Mutating a nanobody against the antitoxin HigA

The target is a bacterial addiction module antidote protein of the HigA family: MTDAPVTIGMRPPHPGVFIREEVLEPLDLSVAQAADALGVRRATLSDLVNGKAALSPEMALRIEKAFGMSMDTLLKMQAWFDACAMRDRSDQIAVKRFVPKASAQS

The starting binder is a nanobody, numbered sequentially along its chain: QVQLVESGGGMVQPGGSLRLSCAASGFFFEFFYMSWVRRAPGKGPEWVSDINPDGNKTYYADSVKGRFTISRDNAKNTLYLQMNSLKPEDTALYYCVKRVSPLLRILMSWGQGTQVTVSS

Backbone model:
């Protein structure tokens, strides 16, 4: 019920790229200015908004406090991004379905 | 490209009802606050209602509270405004607005609007 389906045919952006495009750029904020507003190091925010680092729950809360973008929504976006990326690499993960022997005893 | 296409406007008598729709595309609809904003003749934009990304928190201007209901269908990328007990003062061009948050008014994208006219 909390996991509404995503739009068919769309892939999620990296959450940091989303934040840059939807918040920082429209506000004309540099990475340095935004990092100061968020109380984080410039390098930390730079890695996030350039897609080099995942969005952490702490950073999501900082963004909610500073800019009003929902922490919960951002974390769902991170989870969706990660799931899509992993599905693209699915055939590189050699794991077979576990088959419990208990079902064979009946 | 963000696209917001409003529909459902028209002419209605005082006390009547209308349901506005907004078809959204070109962005991840379920991640954004959505708003209805209206512009009456000769006036600037007036905020009407907000709804959060999940659709479970809604907000209304005092002038429409109790009469208007905002809702969204994230599976269909559609925003709605049910307008009941319409008054001549509700006559305006109604816009669907994509918003990042209720705090940052300048982060908005607007549709073309749908006209609502309430007159005898």
């Amino acid at each position: 019920m909390t996991d509404a389906p995503v739009t068919i045919g769309m892939r999620p952006p990296h959450p940091g790229v989303f934040i840059r495009e939807e918040v920082l750029e429209p506000l004309d904020l540099s990475v340095a200015q935004a990092a100061d507003a968020l109380g984080v190091r410039r390098a930390t925010l730079s890695d996030l908004v350039n897609g080099k680092a995942a969005l952490s729950p702490e950073m999501a809360l900082r963004i909610e406090k500073a800019f009003g973008m929902s922490m919960d929504t951002l974390l769902k976006m991170q989870a969706w991004f990660d799931a899509c990326a992993m599905r693209d690499r699915s055939d590189q993960i050699a794991v077979k379905r576990f088959v419990p022997k208990a079902s064979a005893q009946s | 490209q963000v696209q917001l296409v409003e529909s459902g406007g028209g002419m209605v008598q005082p006390g009547g009802s209308l349901r506005l729709s907004c078809a959204a595309s070109g962005f991840f609809f379920e991640f954004f606050y959505m708003s209805w904003v209206r512009r009456a003749p000769g006036k600037g934009p007036e905020w009407v209602s907000d709804i959060n990304p999940d659709g479970n928190k809604t907000y209304y201007a005092d002038s429409v509270k109790g009469r208007f209901t905002i809702s969204r269908d994230n599976a269909k990328n559609t925003l709605y405004l049910q307008m009941n007990s319409l008054k001549p003062e509700d006559t305006a061009l109604y816009y669907c607005v994509k918003r990042v948050s209720p705090l940052l008014r300048i982060l908005m994208s607007w549709g073309q609007g749908t006209q609502v006219t309430v007159s005898s």

All structures and binding effects here come from computation rather than measurement.

Under F31Q+V100H, predicted binding to the target is far worse. In the starting binder, Phe31 of CDR1 sits among the target's Phe18, Thr73, Met77 and Trp80, while Val100 of CDR3 rests against the target's Glu22 and Met69. The candidate cannot be placed reliably, so its contacts are unknown. Both mutations put polar groups where nonpolar packing was, a plausible cost. The starting design remains the incumbent, the best so far and the base for further mutations.

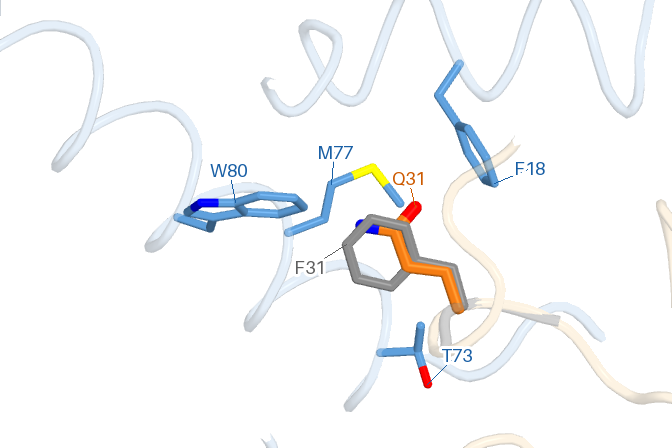
F31Q laid onto the earlier pose, with the old side chain gray, the new one orange, and target residues Phe18, Thr73, Met77 and Trp80 blue. Throughout, dashed lines are the polar contacts of just the one model drawn; only those that persist from model to model count as bonds in the text.

Computationally, the binder carrying V100W+S101I binds less favorably than the incumbent. The binder's Ser101 hydrogen bonds to the backbone of the target's Phe67 and lies against neighboring Gly68. Isoleucine has no hydroxyl for that bond, and tryptophan needs much more room than valine. Either could explain the loss, though the new pose is too uncertain to tell.

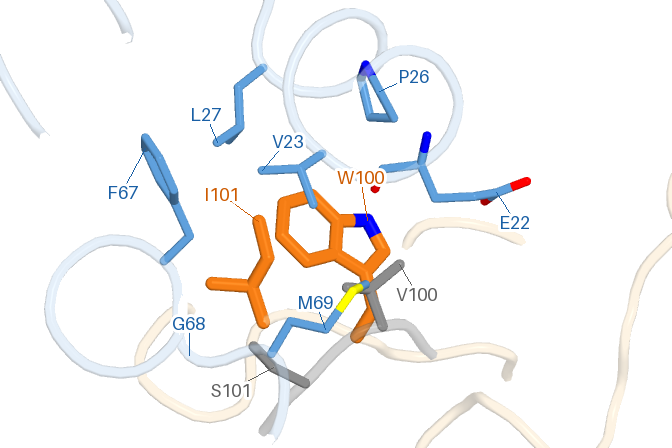
V100W+S101I near target residues Glu22, Phe67, Gly68 and Met69.

Should F27V+L103Y be made, recognition of the target is expected to continue about unaltered. The binder's Phe27 has no steady contact, and valine there only grazes the target's Met10. At binder position 103, tyrosine leans on the target's Gly68 just as leucine does. Little seems to be gained or lost, and the incumbent stays.

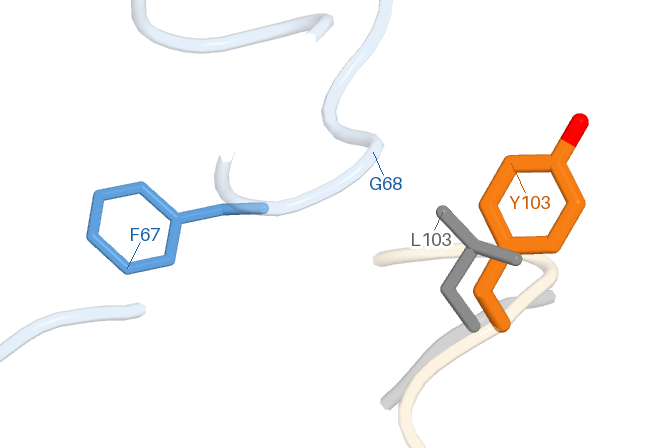
L103Y beside target residues Phe67 and Gly68.

Under E30I+S101I, modelled binding is worse. The binder's Glu30 only brushes the target's Pro5, Thr7 and Trp80, and no dependable pose shows what isoleucine does instead. S101I again removes the hydroxyl that reaches the backbone of the target's Phe67, which makes it the likelier cause, although it is not tested alone.

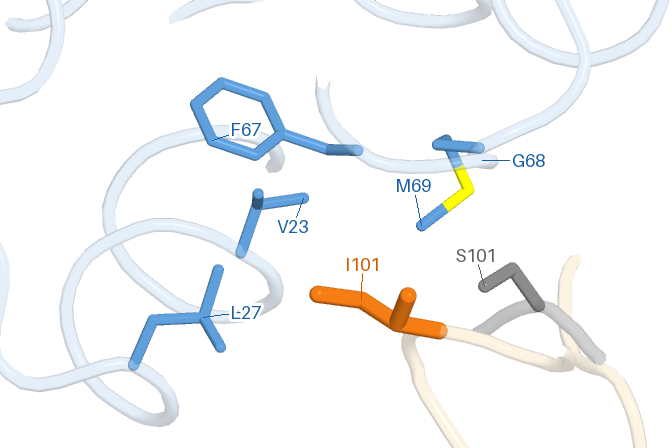
S101I near target residues Val23, Leu27, Phe67, Gly68 and Met69.

The candidate carrying Y33V+S101Y is computed to bind far less favorably than the incumbent. The binder's Tyr33 lightly touches the target's Gly68, the same residue that binder Ser101 lies against. Tyrosine at 101 keeps a hydroxyl but carries it at the end of a large ring, probably too far out to keep serine's backbone bond. The candidate has no trustworthy pose, and losing the ring at 33 may also matter.

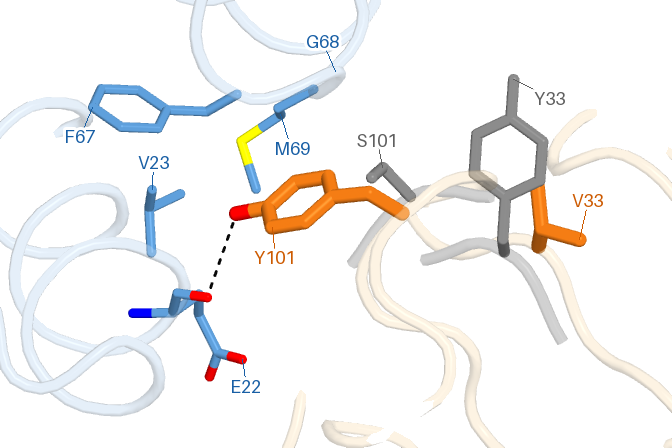
Y33V+S101Y near target residues Glu22, Phe67, Gly68 and Met69.

Should F28S+I106G be made, recognition is predicted to deteriorate. The binder's Phe28 covers the target's loop from Met10 to Pro13 along with Trp80, and binder Ile106 meets the target's Leu27. Serine and glycine remove nonpolar surface from CDR1 and CDR3 at once. That may be the trouble, but the candidate's placement is unresolved and the two effects cannot be separated.

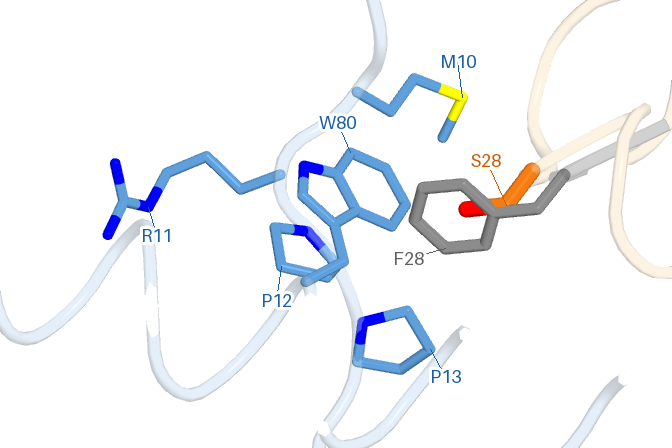
F28S beside target residues Met10, Arg11, Pro12, Pro13 and Trp80.

Under N52D+L103I, predicted binding is better. At binder position 103, leucine packs against only the target's Gly68, whereas isoleucine also reaches Phe67. The two side chains are the same size, so branching nearer the backbone may suit this surface. Binder position 52 has no steady contact before or after, so contacts do not explain any part it plays. Both mutations enter the incumbent.

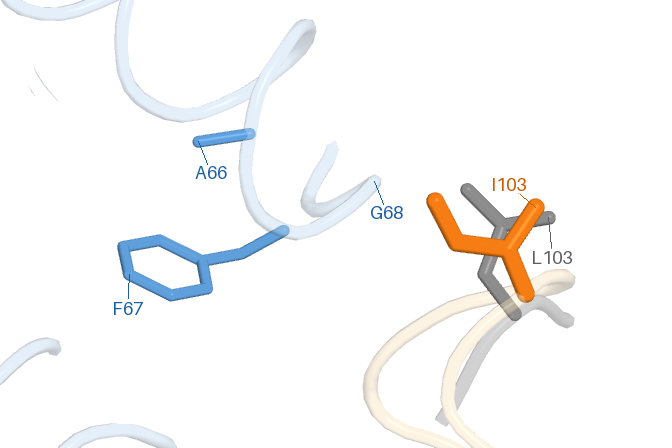
L103I beside target residues Ala66, Phe67 and Gly68.

Computationally, F31H+Y33H compares very unfavorably with the new incumbent. It replaces the binder's Phe31, nestled among the target's Phe18, Thr73, Met77 and Trp80, and binder Tyr33, which skims the target's Gly68 and Ser70. No reliable pose emerges. Histidine is aromatic but smaller and more polar than phenylalanine, so a ring alone may not satisfy the largely hydrophobic patch around position 31.

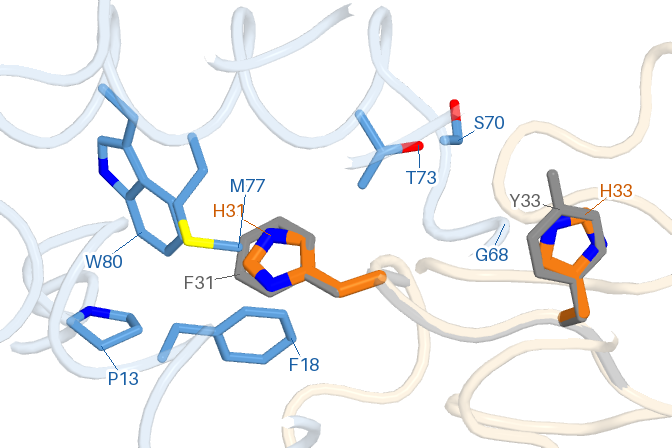
F31H+Y33H laid onto the earlier pose, with target residues Phe18, Gly68, Ser70, Thr73, Met77 and Trp80.

Should E30M+V100G be made, recognition is expected to deteriorate sharply. The incumbent's Glu30 makes only glancing contact with the target's Thr73 and Trp80, while its Val100 presses on the target's Glu22 and Met69. Glycine removes that side chain and makes the backbone more flexible, which could unsettle CDR3. The prediction offers no firm pose in which to check this.

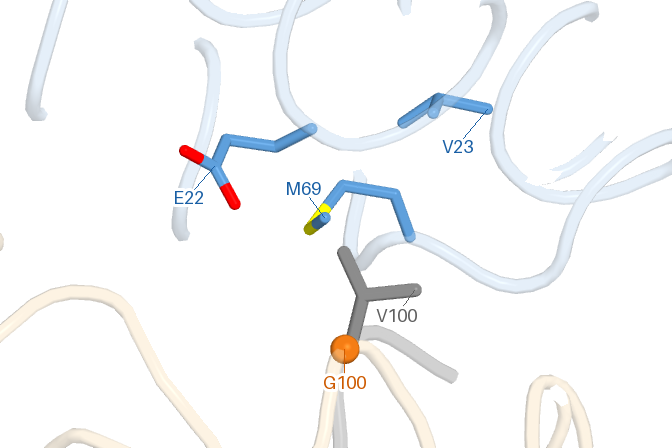
V100G beside target residues Glu22, Val23 and Met69.

Under E30M+I106G, modelled binding is better. The binder's Met30 now packs against the target's Trp80, and a flexible nonpolar chain plausibly suits an indole ring better than a carboxylate does. Binder Gly106 gives up isoleucine's contact with the target's Leu27, apparently an affordable loss here. Because this candidate and the previous one share E30M and the same parent, the earlier drop points toward V100G. Both E30M and I106G are carried forward.

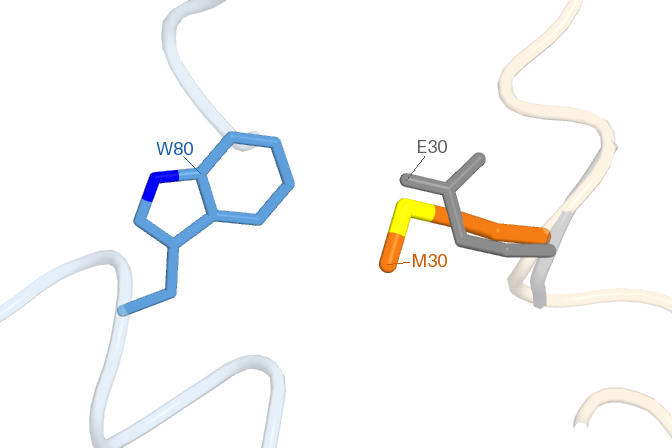
E30M beside target residue Trp80.

The binder carrying P102L+L104I is computed to bind more favorably than the incumbent. At binder position 104, isoleucine keeps leucine's contact with the target's Phe67 and adds Leu27, spanning two hydrophobic side chains. At binder position 102, proline's packing against the target's Gly68 fades to a light touch. The contacts suggest that L104I supplies the gain, though removing a proline could also let the loop settle differently. This candidate becomes the incumbent.

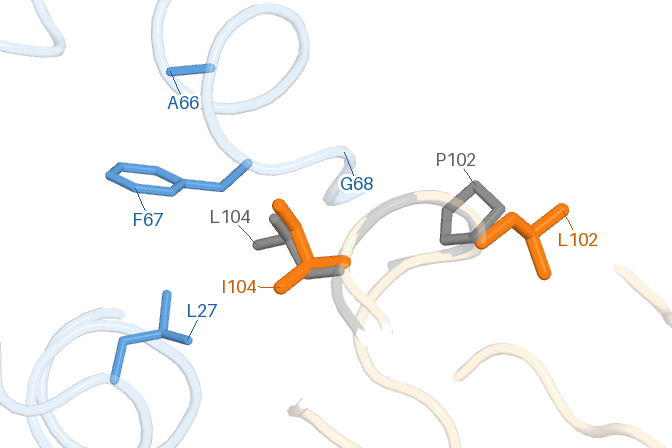
P102L+L104I near target residues Leu27, Ala66, Phe67 and Gly68.

Should Y33L+I104W be made, predicted recognition deteriorates greatly. Tryptophan at binder position 104 still meets the target's Leu27 but loses Phe67, so a larger side chain need not touch more of the target. Leucine at binder position 33 loses tyrosine's light contacts with the target's Gly68, Met69 and Ser70. Both mutations seem to loosen the hold on the same stretch.

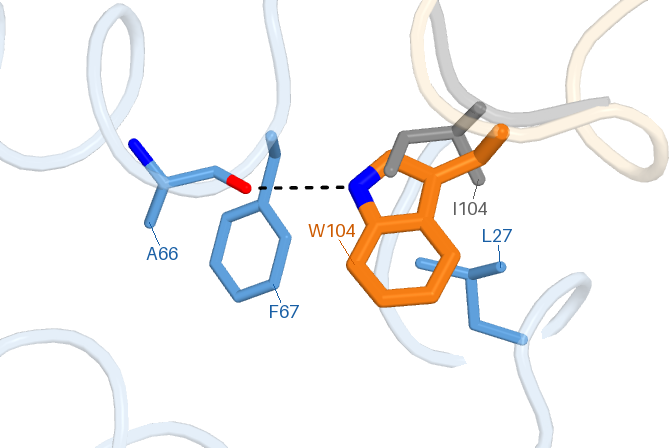
I104W beside target residues Leu27, Ala66 and Phe67.

Under L102F+I104T, computed binding is far worse. The binder's Phe102 loses even leucine's faint contact with the target's Gly68, and binder Thr104 retains the target's Leu27 but not Phe67. Threonine branches like isoleucine but is shorter and polar. With both a larger and a smaller residue missing Phe67, position 104 appears to need a close nonpolar fit.

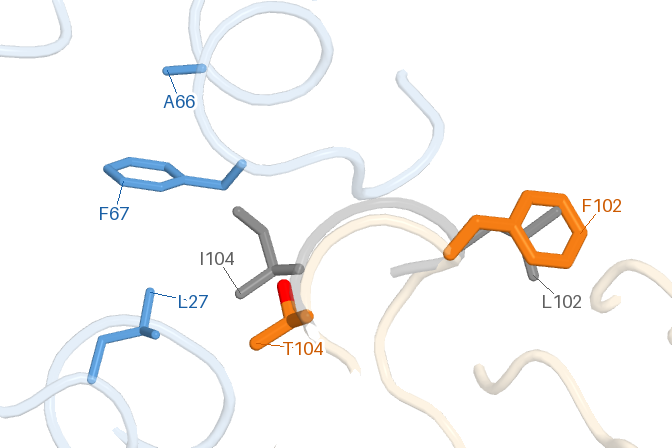
L102F+I104T near target residues Leu27, Ala66 and Phe67.

Computationally, the candidate carrying Y33F+P53E binds much less favorably than the incumbent. The binder's Glu53 keeps proline's packing against the target's Thr73 and adds a hydrogen bond to it, while binder Val100 regains a contact with the target's Glu22 that the incumbent lacks. Binder Phe33, however, no longer brushes the target's Gly68 to Ser70. These contacts do not explain so large a loss. The tyrosine hydroxyl or proline's rigidity may matter, or the new charge may be costly to bury.

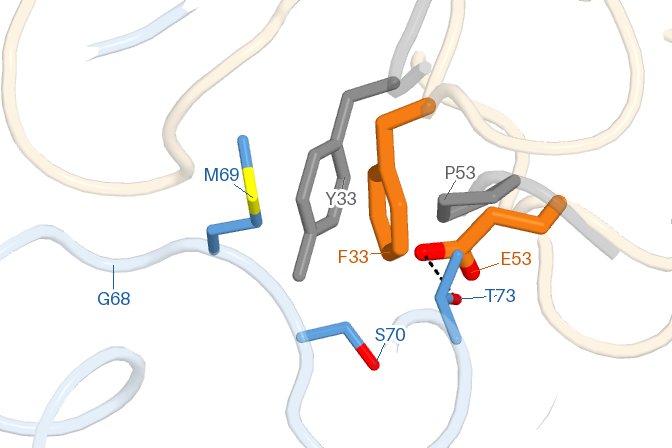
Y33F+P53E near target residues Gly68, Met69, Ser70 and Thr73.

Should P53E+V100L be made, recognition is expected to fall steeply. The pose shifts, and binder Glu53 only grazes the target's Ser70 and Thr73, where proline packed against Thr73. Binder Leu100 still meets the target's Met69. The longer leucine may nudge the binder out of position, but P53E now appears in two large losses and is equally suspect.

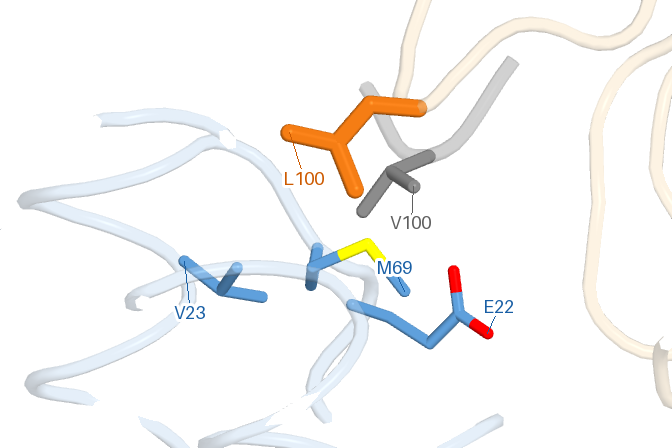
V100L beside target residues Glu22, Val23 and Met69.

Under F31V+F32L, predicted binding is far worse. Binder Val31 keeps the target's Phe18, Thr73 and Met77 but falls short of Trp80. Binder Leu32 keeps the target's Phe18 but loses Glu22, which binder Val100 picks up. Both replacements are hydrophobic, so the reach and flat shape of the rings probably count as well.

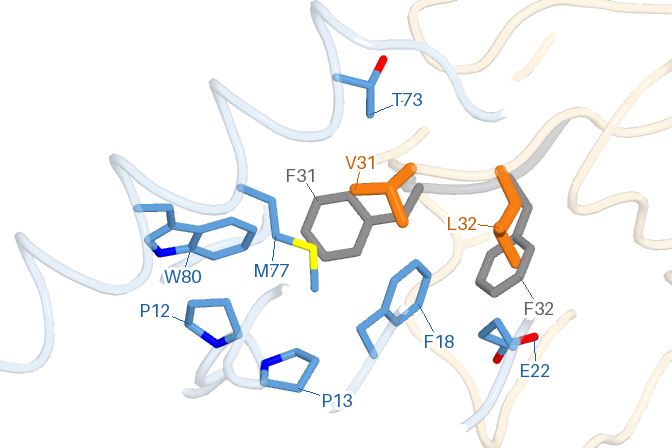
F31V+F32L near target residues Phe18, Glu22, Thr73, Met77 and Trp80.

The binder carrying S101T+I103T compares unfavorably with the incumbent in modelled binding. Its Thr101 preserves the backbone hydrogen bond to the target's Phe67 and adds one to Gly68, and its Val100 again gains the target's Glu22. Binder Thr103, though, only skims the target's Phe67 and Gly68, where isoleucine packed. The lost nonpolar packing may outweigh the added bond, although a cost from threonine at 101 is not excluded.

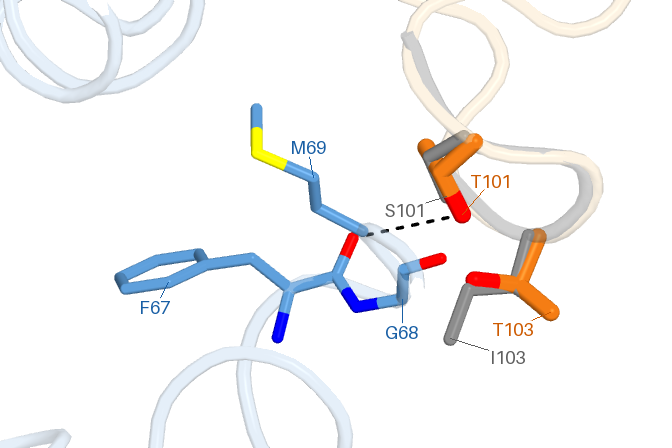
S101T+I103T near target residues Phe67, Gly68 and Met69.

Should F28A+I103W be made, recognition is predicted to stay about the same. Binder Ala28 loses phenylalanine's contacts with the target's Arg11, Pro12 and Pro13, while binder Trp103 keeps the target's Phe67 and Gly68. Elsewhere, the binder's Phe31 gains the target's Pro13, and its Val100 trades the target's Met69 for Glu22. Either Phe28 matters less than its contacts suggest, or the other changes compensate. The incumbent is retained.

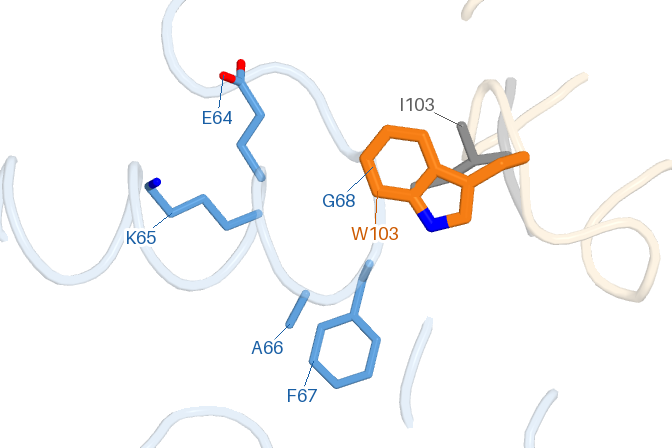
I103W beside target residues Glu64, Lys65, Ala66, Phe67 and Gly68.

The best design overall carries E30M+N52D+P102L+L103I+L104I+I106G. It is predicted to bind far better than the start, with a confidently modelled interface, and its sequence is: QVQLVESGGGMVQPGGSLRLSCAASGFFFMFFYMSWVRRAPGKGPEWVSDIDPDGNKTYYADSVKGRFTISRDNAKNTLYLQMNSLKPEDTALYYCVKRVSLIIRGLMSWGQGTQVTVSS

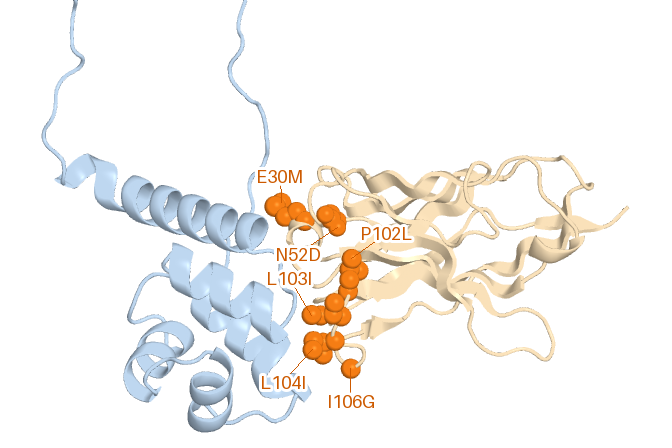
The whole final complex, with the target pale blue, the binder pale orange, and side chains that differ from the start as orange spheres.

The predictions favor a binder that covers two largely nonpolar areas of this target, although paired mutations make each position's role an inference. On the target's helical surface around Phe18, Met77 and Trp80, they favor phenylalanines at binder positions 31 and 32, with methionine at 30. Around the target's Leu27 and Phe67 to Met69, they favor compact, branched hydrophobic residues in the binder: Val100, Ile103 and Ile104. Among these, binder Ser101 supplies a small hydroxyl for the target's backbone. The best design also keeps salt bridges from binder Asp54 to target Lys76 and from binder Lys98 to target Glu22, plus binder Leu107 against target Pro26 and Leu27, though no mutation tests these.

The predictions disfavor candidates with smaller or more polar residues at binder position 31, bulky ones at 101, threonine at 103 or 104, or tryptophan at 104. Every candidate that replaces the binder's Tyr33, Pro53 or Val100 also loses predicted binding, so these are best kept, even though Tyr33 touches the target only lightly. There appears to be more freedom at binder position 103, where aromatic rings are tolerated, and at 106, where the best design has no side chain at all.